# Side-chain replacements in a minibinder for Immunity protein 21

The target is Immunity protein 21 from Botrimarina mediterranea.

Target sequence: MSMPSKFRLLSDWIESNGGPLVLTSTQNAKAWRGGFWEDESSHYRAACNVKGWTGLILIEGHQFAVLNDLPLPTIAANVDDSTLLIRWLYAESDEELLGAAADWVSRFDSKSVPACEIELACRPGSLVIFDSAYDGTADHGGATFEIEYPAESIRTYMVEADEQTAFLVDRLV

Starting binder: LSYLRRRALLVHELIEEAIERNDDDVDLDDEDAVNELVDKVVDFVIAEVGEDELSDEEKIELGEIVLGQVVKAILQREAQ

This is the structural model for those sequences.
Amino acid sequence: MSMPSKFRLLSDWIESNGGPLVLTSTQNAKAWRGGFWEDESSHYRAACNVKGWTGLILIEGHQFAVLNDLPLPTIAANVDDSTLLIRWLYAESDEELLGAAADWVSRFDSKSVPACEIELACRPGSLVIFDSAYDGTADHGGATFEIEYPAESIRTYMVEADEQTAFLVDRLV
Amino acid sequence: LSYLRRRALLVHELIEEAIERNDDDVDLDDEDAVNELVDKVVDFVIAEVGEDELSDEEKIELGEIVLGQVVKAILQREAQ
């Protein structure tokens, strides 16, 4: 099985300094002000209240997907018409993890049951992933990337490719 | 490739276990109690992983990770 022409990375690996990562449009991200754990009203605290692998919160009426993990390195990728996030659970190398992710995607069965799903409306255009503690830009270890097709949800799958390699896949569908 | 990255899920699970063992209704307003819990969790994780598996840089990074997770755990407890 090969990943060459269909699987493309859209970002470098993204990490936070301990709290959740957040995904939204670059337009929506302008409403995100972050904050620190001491501030009860901060957006950081709102993100920390999310349970499960992936959740949704509203800030000023805008949707934000919270990648509820502790810094699971996250990378954005594209396959055909779909955009994915791949979140590191364990692996011995980037090559092993990304190769296994590409293989999983090539064999993806649409009947597969996700571990969780949220409704998130994404128009084609620019998305950003950022550390919830900071403002809604890529400036603190985050990334901005483009999507070509709309999505209405994120479906999260937990994948154990083998005993040494596991990851989450968040599919924007 | 750092240990904290290679074994991100294991580290996360150890942190959760340590918080459950040492959580004593810590209030986020009590910074000393928060820092004490962080220290206990960090010590637990290092002991479980093995001190030789983590570089000095990774031990510092682990402290930052643990602080974030302690805050998250307290908030999620209080929201229930």

Every structure and binding effect described here is inferred by computation rather than measured.

## F44Y

Q: What does F44Y, in the binder's second helix, do?

A: Predicted binding is essentially unchanged, so the starting design remains the incumbent, the best design so far. Neither ring steadily touches the target, which offers the added hydroxyl no partner. Elsewhere, binder R5 gains a salt bridge to target E15.

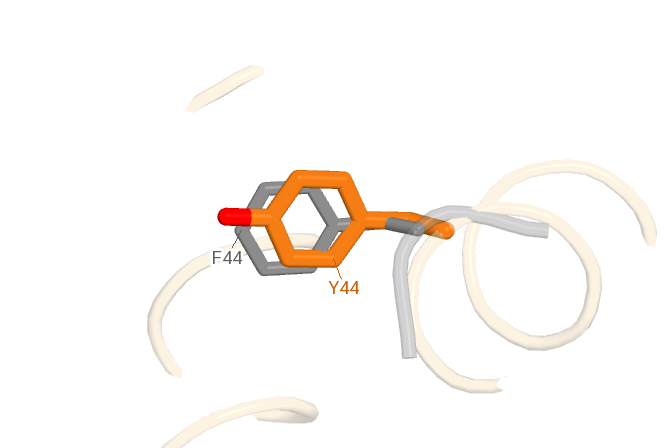
F44Y, with the old side chain gray and the new one orange; target residues, blue in close-ups, are too distant to appear. In every panel, a dashed line is a polar contact in that particular model; some don't hold up in repeat predictions, and the text doesn't count them.

## R5F and E31Q

Q: How does R5F, in the binder's N-terminal loop, fare with E31Q in helix 2?

A: The candidate is about as likely to bind, by the model, and is set aside. F5 loses arginine's salt bridge to target D94 but keeps its backbone hydrogen bond to W88 and its packing against W13, P73 and W88, adding E15. Q31 removes a negative charge near target E38 and rests against W37 and E38. Gains and losses may cancel.

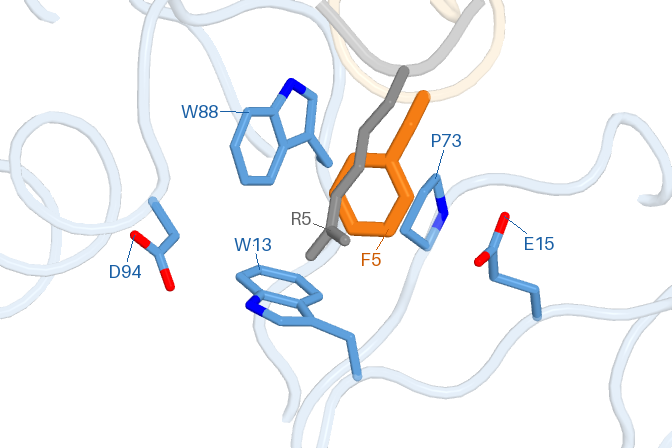
R5F beside target W13, E15, P73, W88 and D94.

## Y3F and E78D

Q: What follows from Y3F in the N-terminal loop and E78D in helix 3?

A: Predicted binding is improved, and both replacements pass into the new incumbent. Neither position has a lasting target contact before or after, so the contacts offer no direct explanation, and neither replacement can be credited alone. Elsewhere, binder L1 now meets target E92, and binder R5 pairs with target E15.

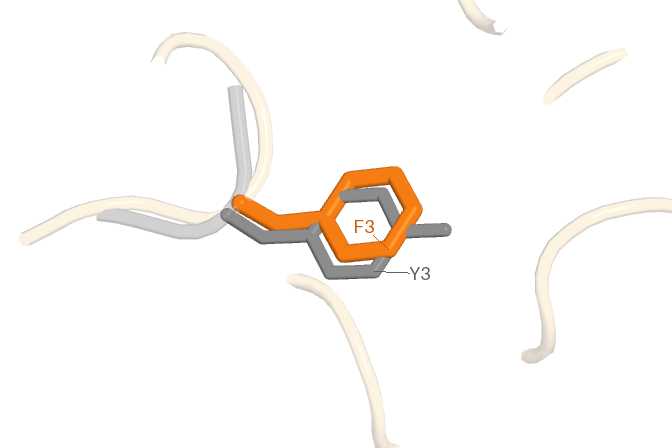
Y3F, with no target residue near enough to draw.

## V71W and L75D

Q: How do V71W and L75D, both in helix 3, affect the complex?

A: They are predicted to destabilize it greatly and are dropped. W71 reaches beyond target W37 to E38 and R45. D75 trades leucine's packing against target R45 and C48 for a salt bridge to R45 and a hydrogen bond to N49. Binder L28 and E31 both lose touch with target W37. The bulky tryptophan may displace them, or aspartate may poorly suit a site that leucine covered.

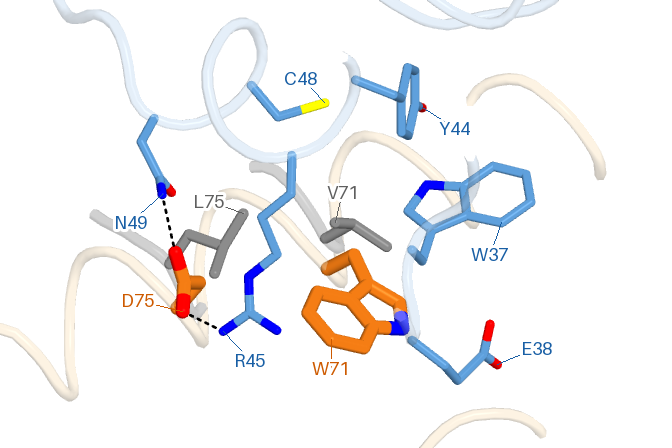
V71W and L75D among target W37, E38, R45, C48 and N49.

## H12Y

Q: What happens with H12Y in helix 1?

A: Predicted binding stays about level, and the incumbent keeps H12. Histidine lies against target L70, while the larger tyrosine also reaches P71 and L72. Touching more of this nonpolar patch brings no evident benefit.

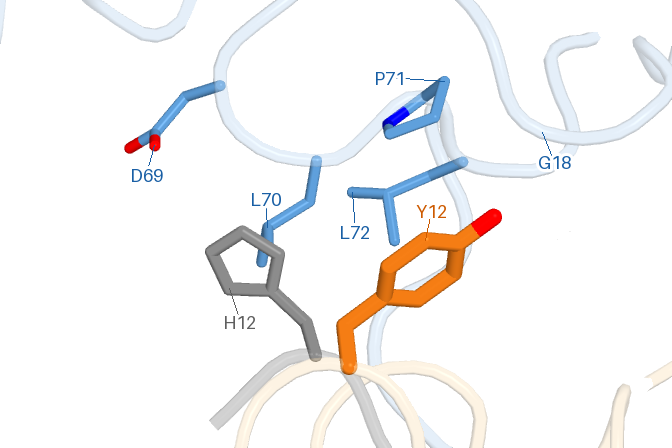
H12Y near target L70, P71 and L72.

## R5H

Q: How does the loop replacement R5H compare with the incumbent?

A: It is predicted to leave the complex about as stable, and R5 stays. Arginine's salt bridges to target E15 and D94 give way to a hydrogen bond to E15 and packing against W13. Contact with target P73 and W88 persists, as does the backbone hydrogen bond to W88. A positive charge here thus seems dispensable.

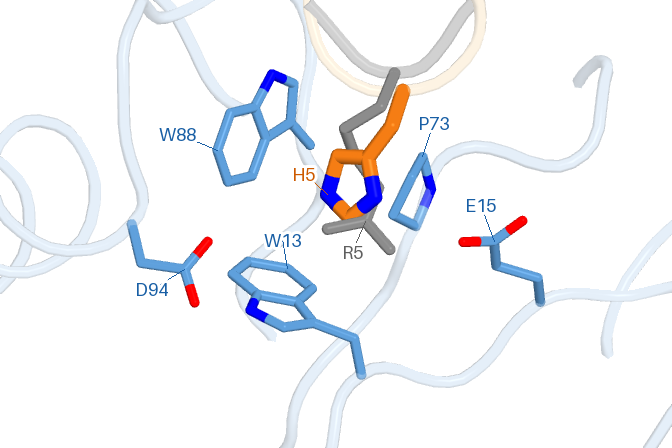
R5H with target W13, E15, P73, W88 and D94.

## E16R and L28Y

Q: What comes of E16R in helix 1 with L28Y in the following loop?

A: Predicted binding is sharply reduced, so neither is kept. R16 removes a negative charge near target D69 but finds no steady partner. Y28 touches target W37 as leucine did, while binder E31 loses that contact. The larger ring may disturb the fit around W37, though the two replacements cannot be separated.

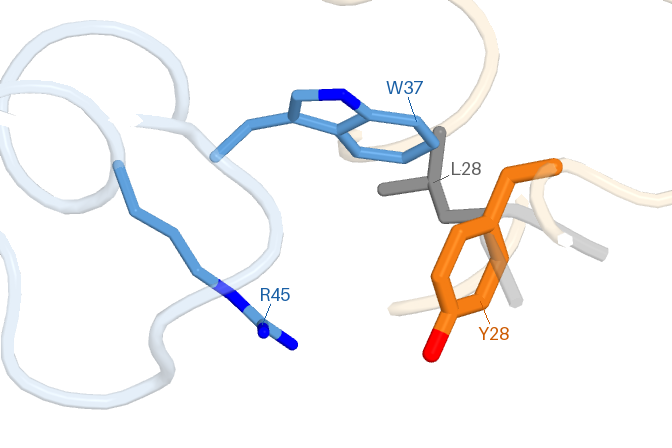
L28Y beside target W37 and R45.

## R7M and L28I

Q: What is the effect of the loop replacements R7M and L28I?

A: This candidate is much less likely to bind, by the model, and the incumbent stands. R7 only grazes target L89 and Y90, and M7 grazes just L89. I28 retains leucine's contact with target W37. These small differences do not explain the drop; the lost charge or isoleucine's branching near the backbone could matter.

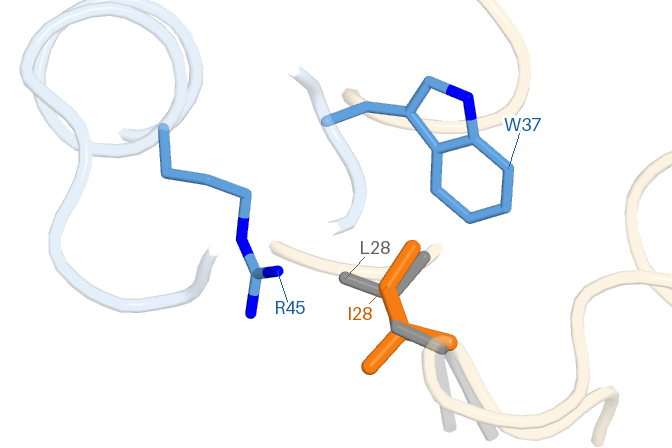
L28I beside target W37 and R45.

## G68L and K72R

Q: Where do G68L and K72R, both in helix 3, leave the design?

A: The pair is predicted to destabilize the complex strongly and is discarded. G68 brushes target G18 and Y44, whereas L68 presses against G18. R72 keeps lysine's contact with target C48 and hydrogen bond to N68, but binds the backbone of D69 instead of forming a salt bridge. Binder Q76 loses its hydrogen bond to the target's C48 backbone. Added bulk at either position may shift the helix.

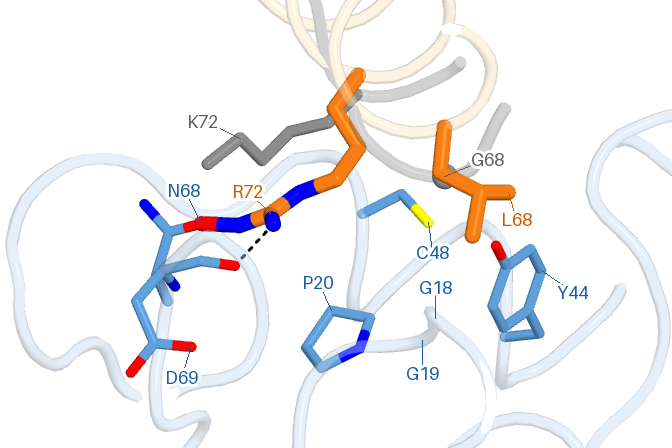
G68L and K72R with target G18, Y44, C48, N68 and D69.

## L1R and L75F

Q: How does L1R at the N-terminus fare with L75F in helix 3?

A: Predicted binding is greatly reduced, and both leucines stay. In the incumbent, L1 lies against target W88 and E92, and L75 against target R45 and C48. The model cannot place this candidate reliably on the target, so there are no new contacts to interpret, and either replacement could be responsible.

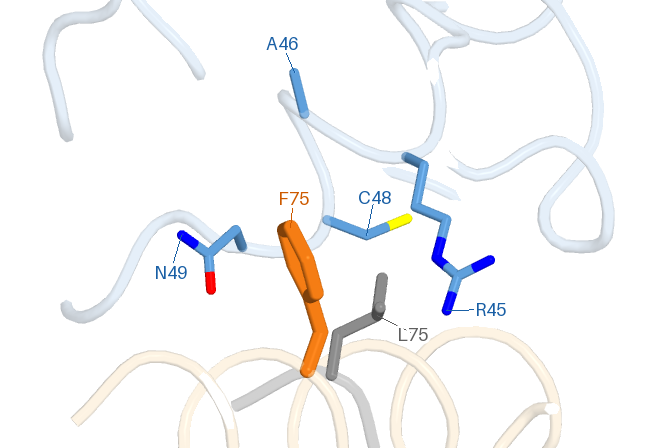
L75F with target R45, A46, C48 and N49.

## R5E

Q: What does R5E do in the N-terminal loop?

A: By the model, it makes binding far less likely, and it is rejected. The salt bridges to target E15 and D94 vanish, along with the packing and backbone hydrogen bond to W88. E5 touches target P73 and E15, placing two negative charges together. Repulsion plausibly pulls this part of the loop off W88.

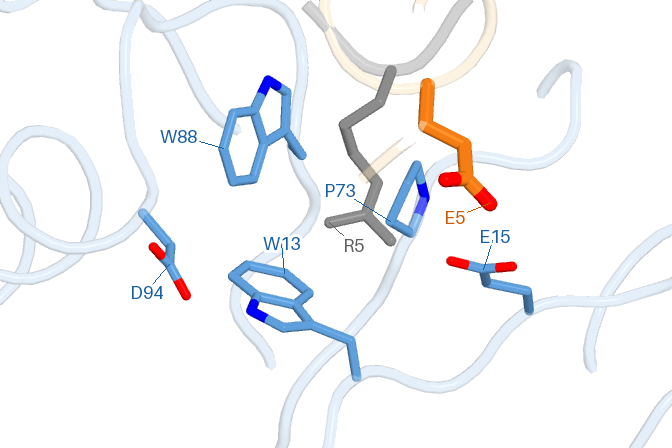
R5E among target W13, E15, P73, W88 and D94.

## K72W

Q: How does the complex respond to K72W in helix 3?

A: A large destabilization is predicted, so K72 remains. Tryptophan still meets target C48 but loses lysine's hydrogen bond to N68 and salt bridge to D69. A new hydrogen bond from binder Q76 to the target's N49 backbone does not compensate. This polar site appears to suit a slender chain ending in an amino group.

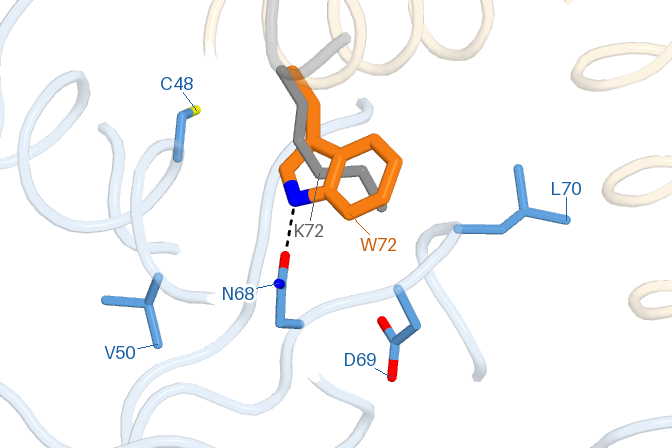
K72W near target C48, N68 and D69.

## R6V

Q: What results from R6V in the N-terminal loop?

A: Predicted binding is reduced, and the incumbent retains R6. Valine preserves the main-chain hydrogen bond with target A91 and adds one from its backbone to W88, but gives up arginine's packing and salt bridge with E92. Binder L1 also leaves E92. Losing the partners of this acidic target residue is the likely cost.

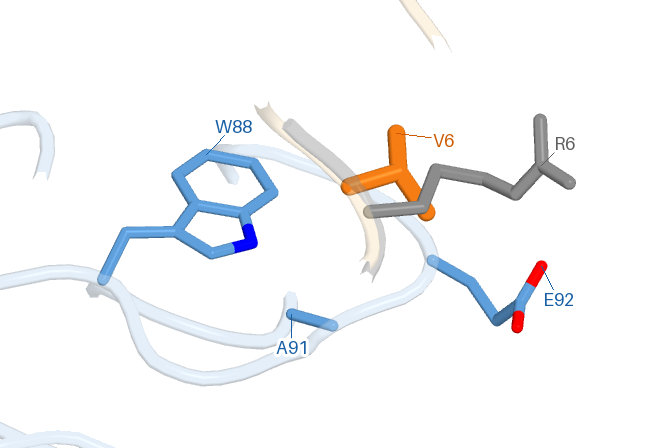
R6V with target W88, A91 and E92.

## L67F

Q: How does L67F, in helix 3, compare?

A: The candidate is less likely to bind, by the model, and is not carried forward. Both side chains rest on target W37, but with phenylalanine present, binder V34 no longer does. The larger ring may crowd out its neighbour.

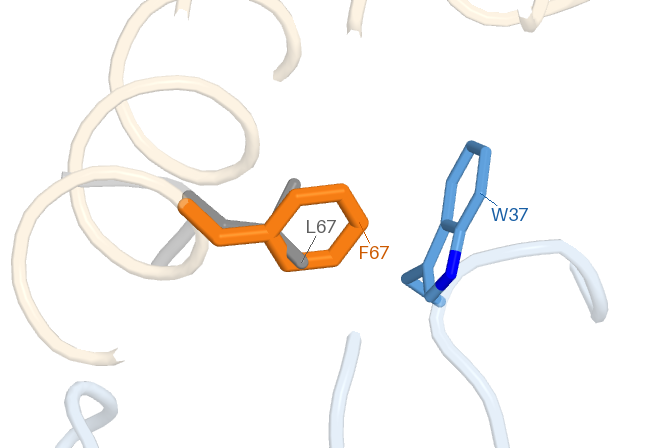
L67F beside target W37.

## A8P

Q: What happens with A8P at the start of helix 1?

A: It is predicted to stabilize the complex, and this candidate becomes the incumbent. Alanine makes a main-chain hydrogen bond with target L89. Proline, which has no amide hydrogen, loses that bond but nestles against target L72, P73, W88 and L89. Binder R6 gains a backbone hydrogen bond to target W88, and binder L1 moves from target E92 to S93. Nonpolar packing, perhaps helped by a stiffer backbone, seems to outweigh the lost bond.

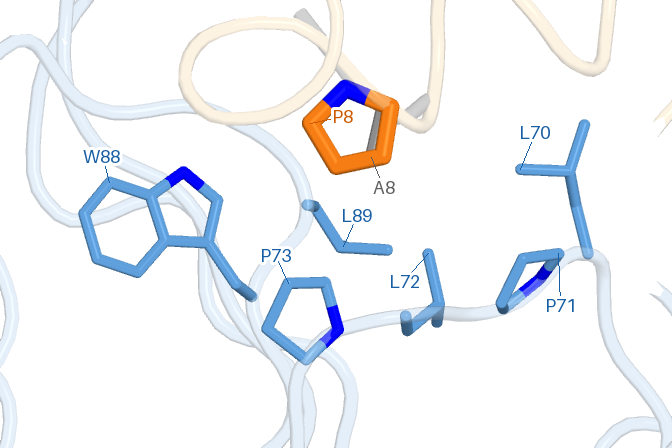
A8P among target L72, P73, W88 and L89.

## R5Y

Q: What does the loop replacement R5Y do with P8 in place?

A: Predicted binding is steeply reduced, and arginine is kept. Tyrosine touches target E15 and P73 but loses the packing against W13 and W88, the backbone hydrogen bond to W88 and the salt bridge to D94. Phenylalanine and histidine were tolerated in earlier incumbents, so neither a ring nor lost charge is sufficient explanation. The hydroxyl, or the nearby binder P8, may keep tyrosine from settling against target W88.

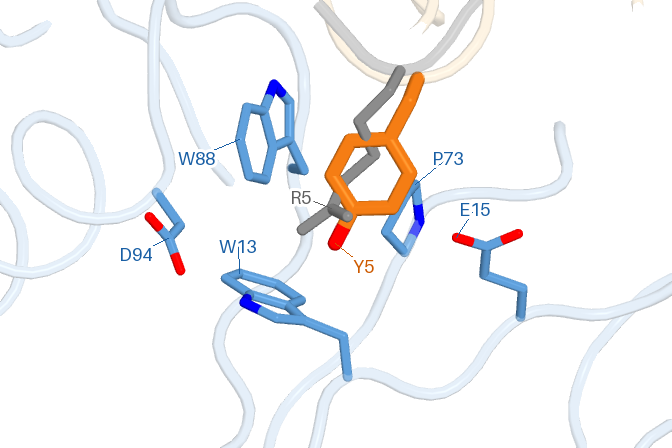
R5Y with target W13, E15, P73, W88 and D94.

## The design with Y3F, A8P and E78D

The best design carries these three replacements. Its predicted binding is greatly improved over the start, and its interface is modelled with confidence.

Final binder: LSFLRRRPLLVHELIEEAIERNDDDVDLDDEDAVNELVDKVVDFVIAEVGEDELSDEEKIELGEIVLGQVVKAILQRDAQ

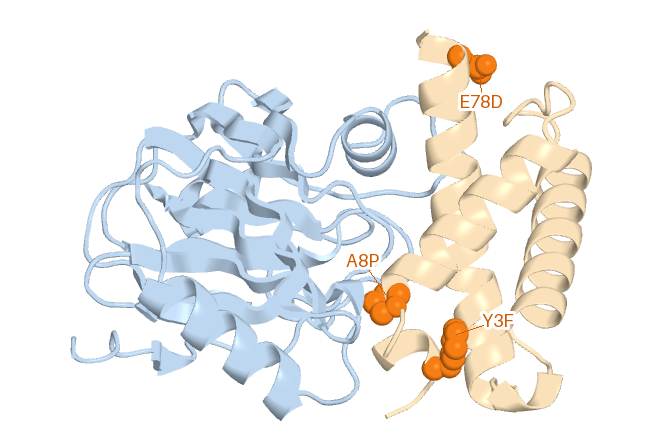
The whole final complex, target pale blue and binder pale orange, with side chains that differ from the start as orange spheres.

## What this target wants from a binder

The predictions favor an N-terminal segment held along target W88 to E92. Binder R6 and L9 supply backbone hydrogen bonds, R6 pairs with target E92, and proline at position 8 fills a nonpolar patch. Position 5 accepts arginine, phenylalanine or histidine in the designs where they were tried, all retaining contact with target W88. Glutamate and tyrosine, which lose it, are disfavored.

Around target W37, the predictions favor the modest aliphatic side chains of binder L28, V34, L67 and V71. Aromatic replacements there fare poorly, although only L67F was tested alone.

Further along helix 3, they favor lysine over tryptophan at binder position 72, beside target N68 and D69, with binder Q76 bonding to the target backbone. Keeping binder G68 small and L75 aliphatic also looks prudent, though that evidence comes only from paired replacements.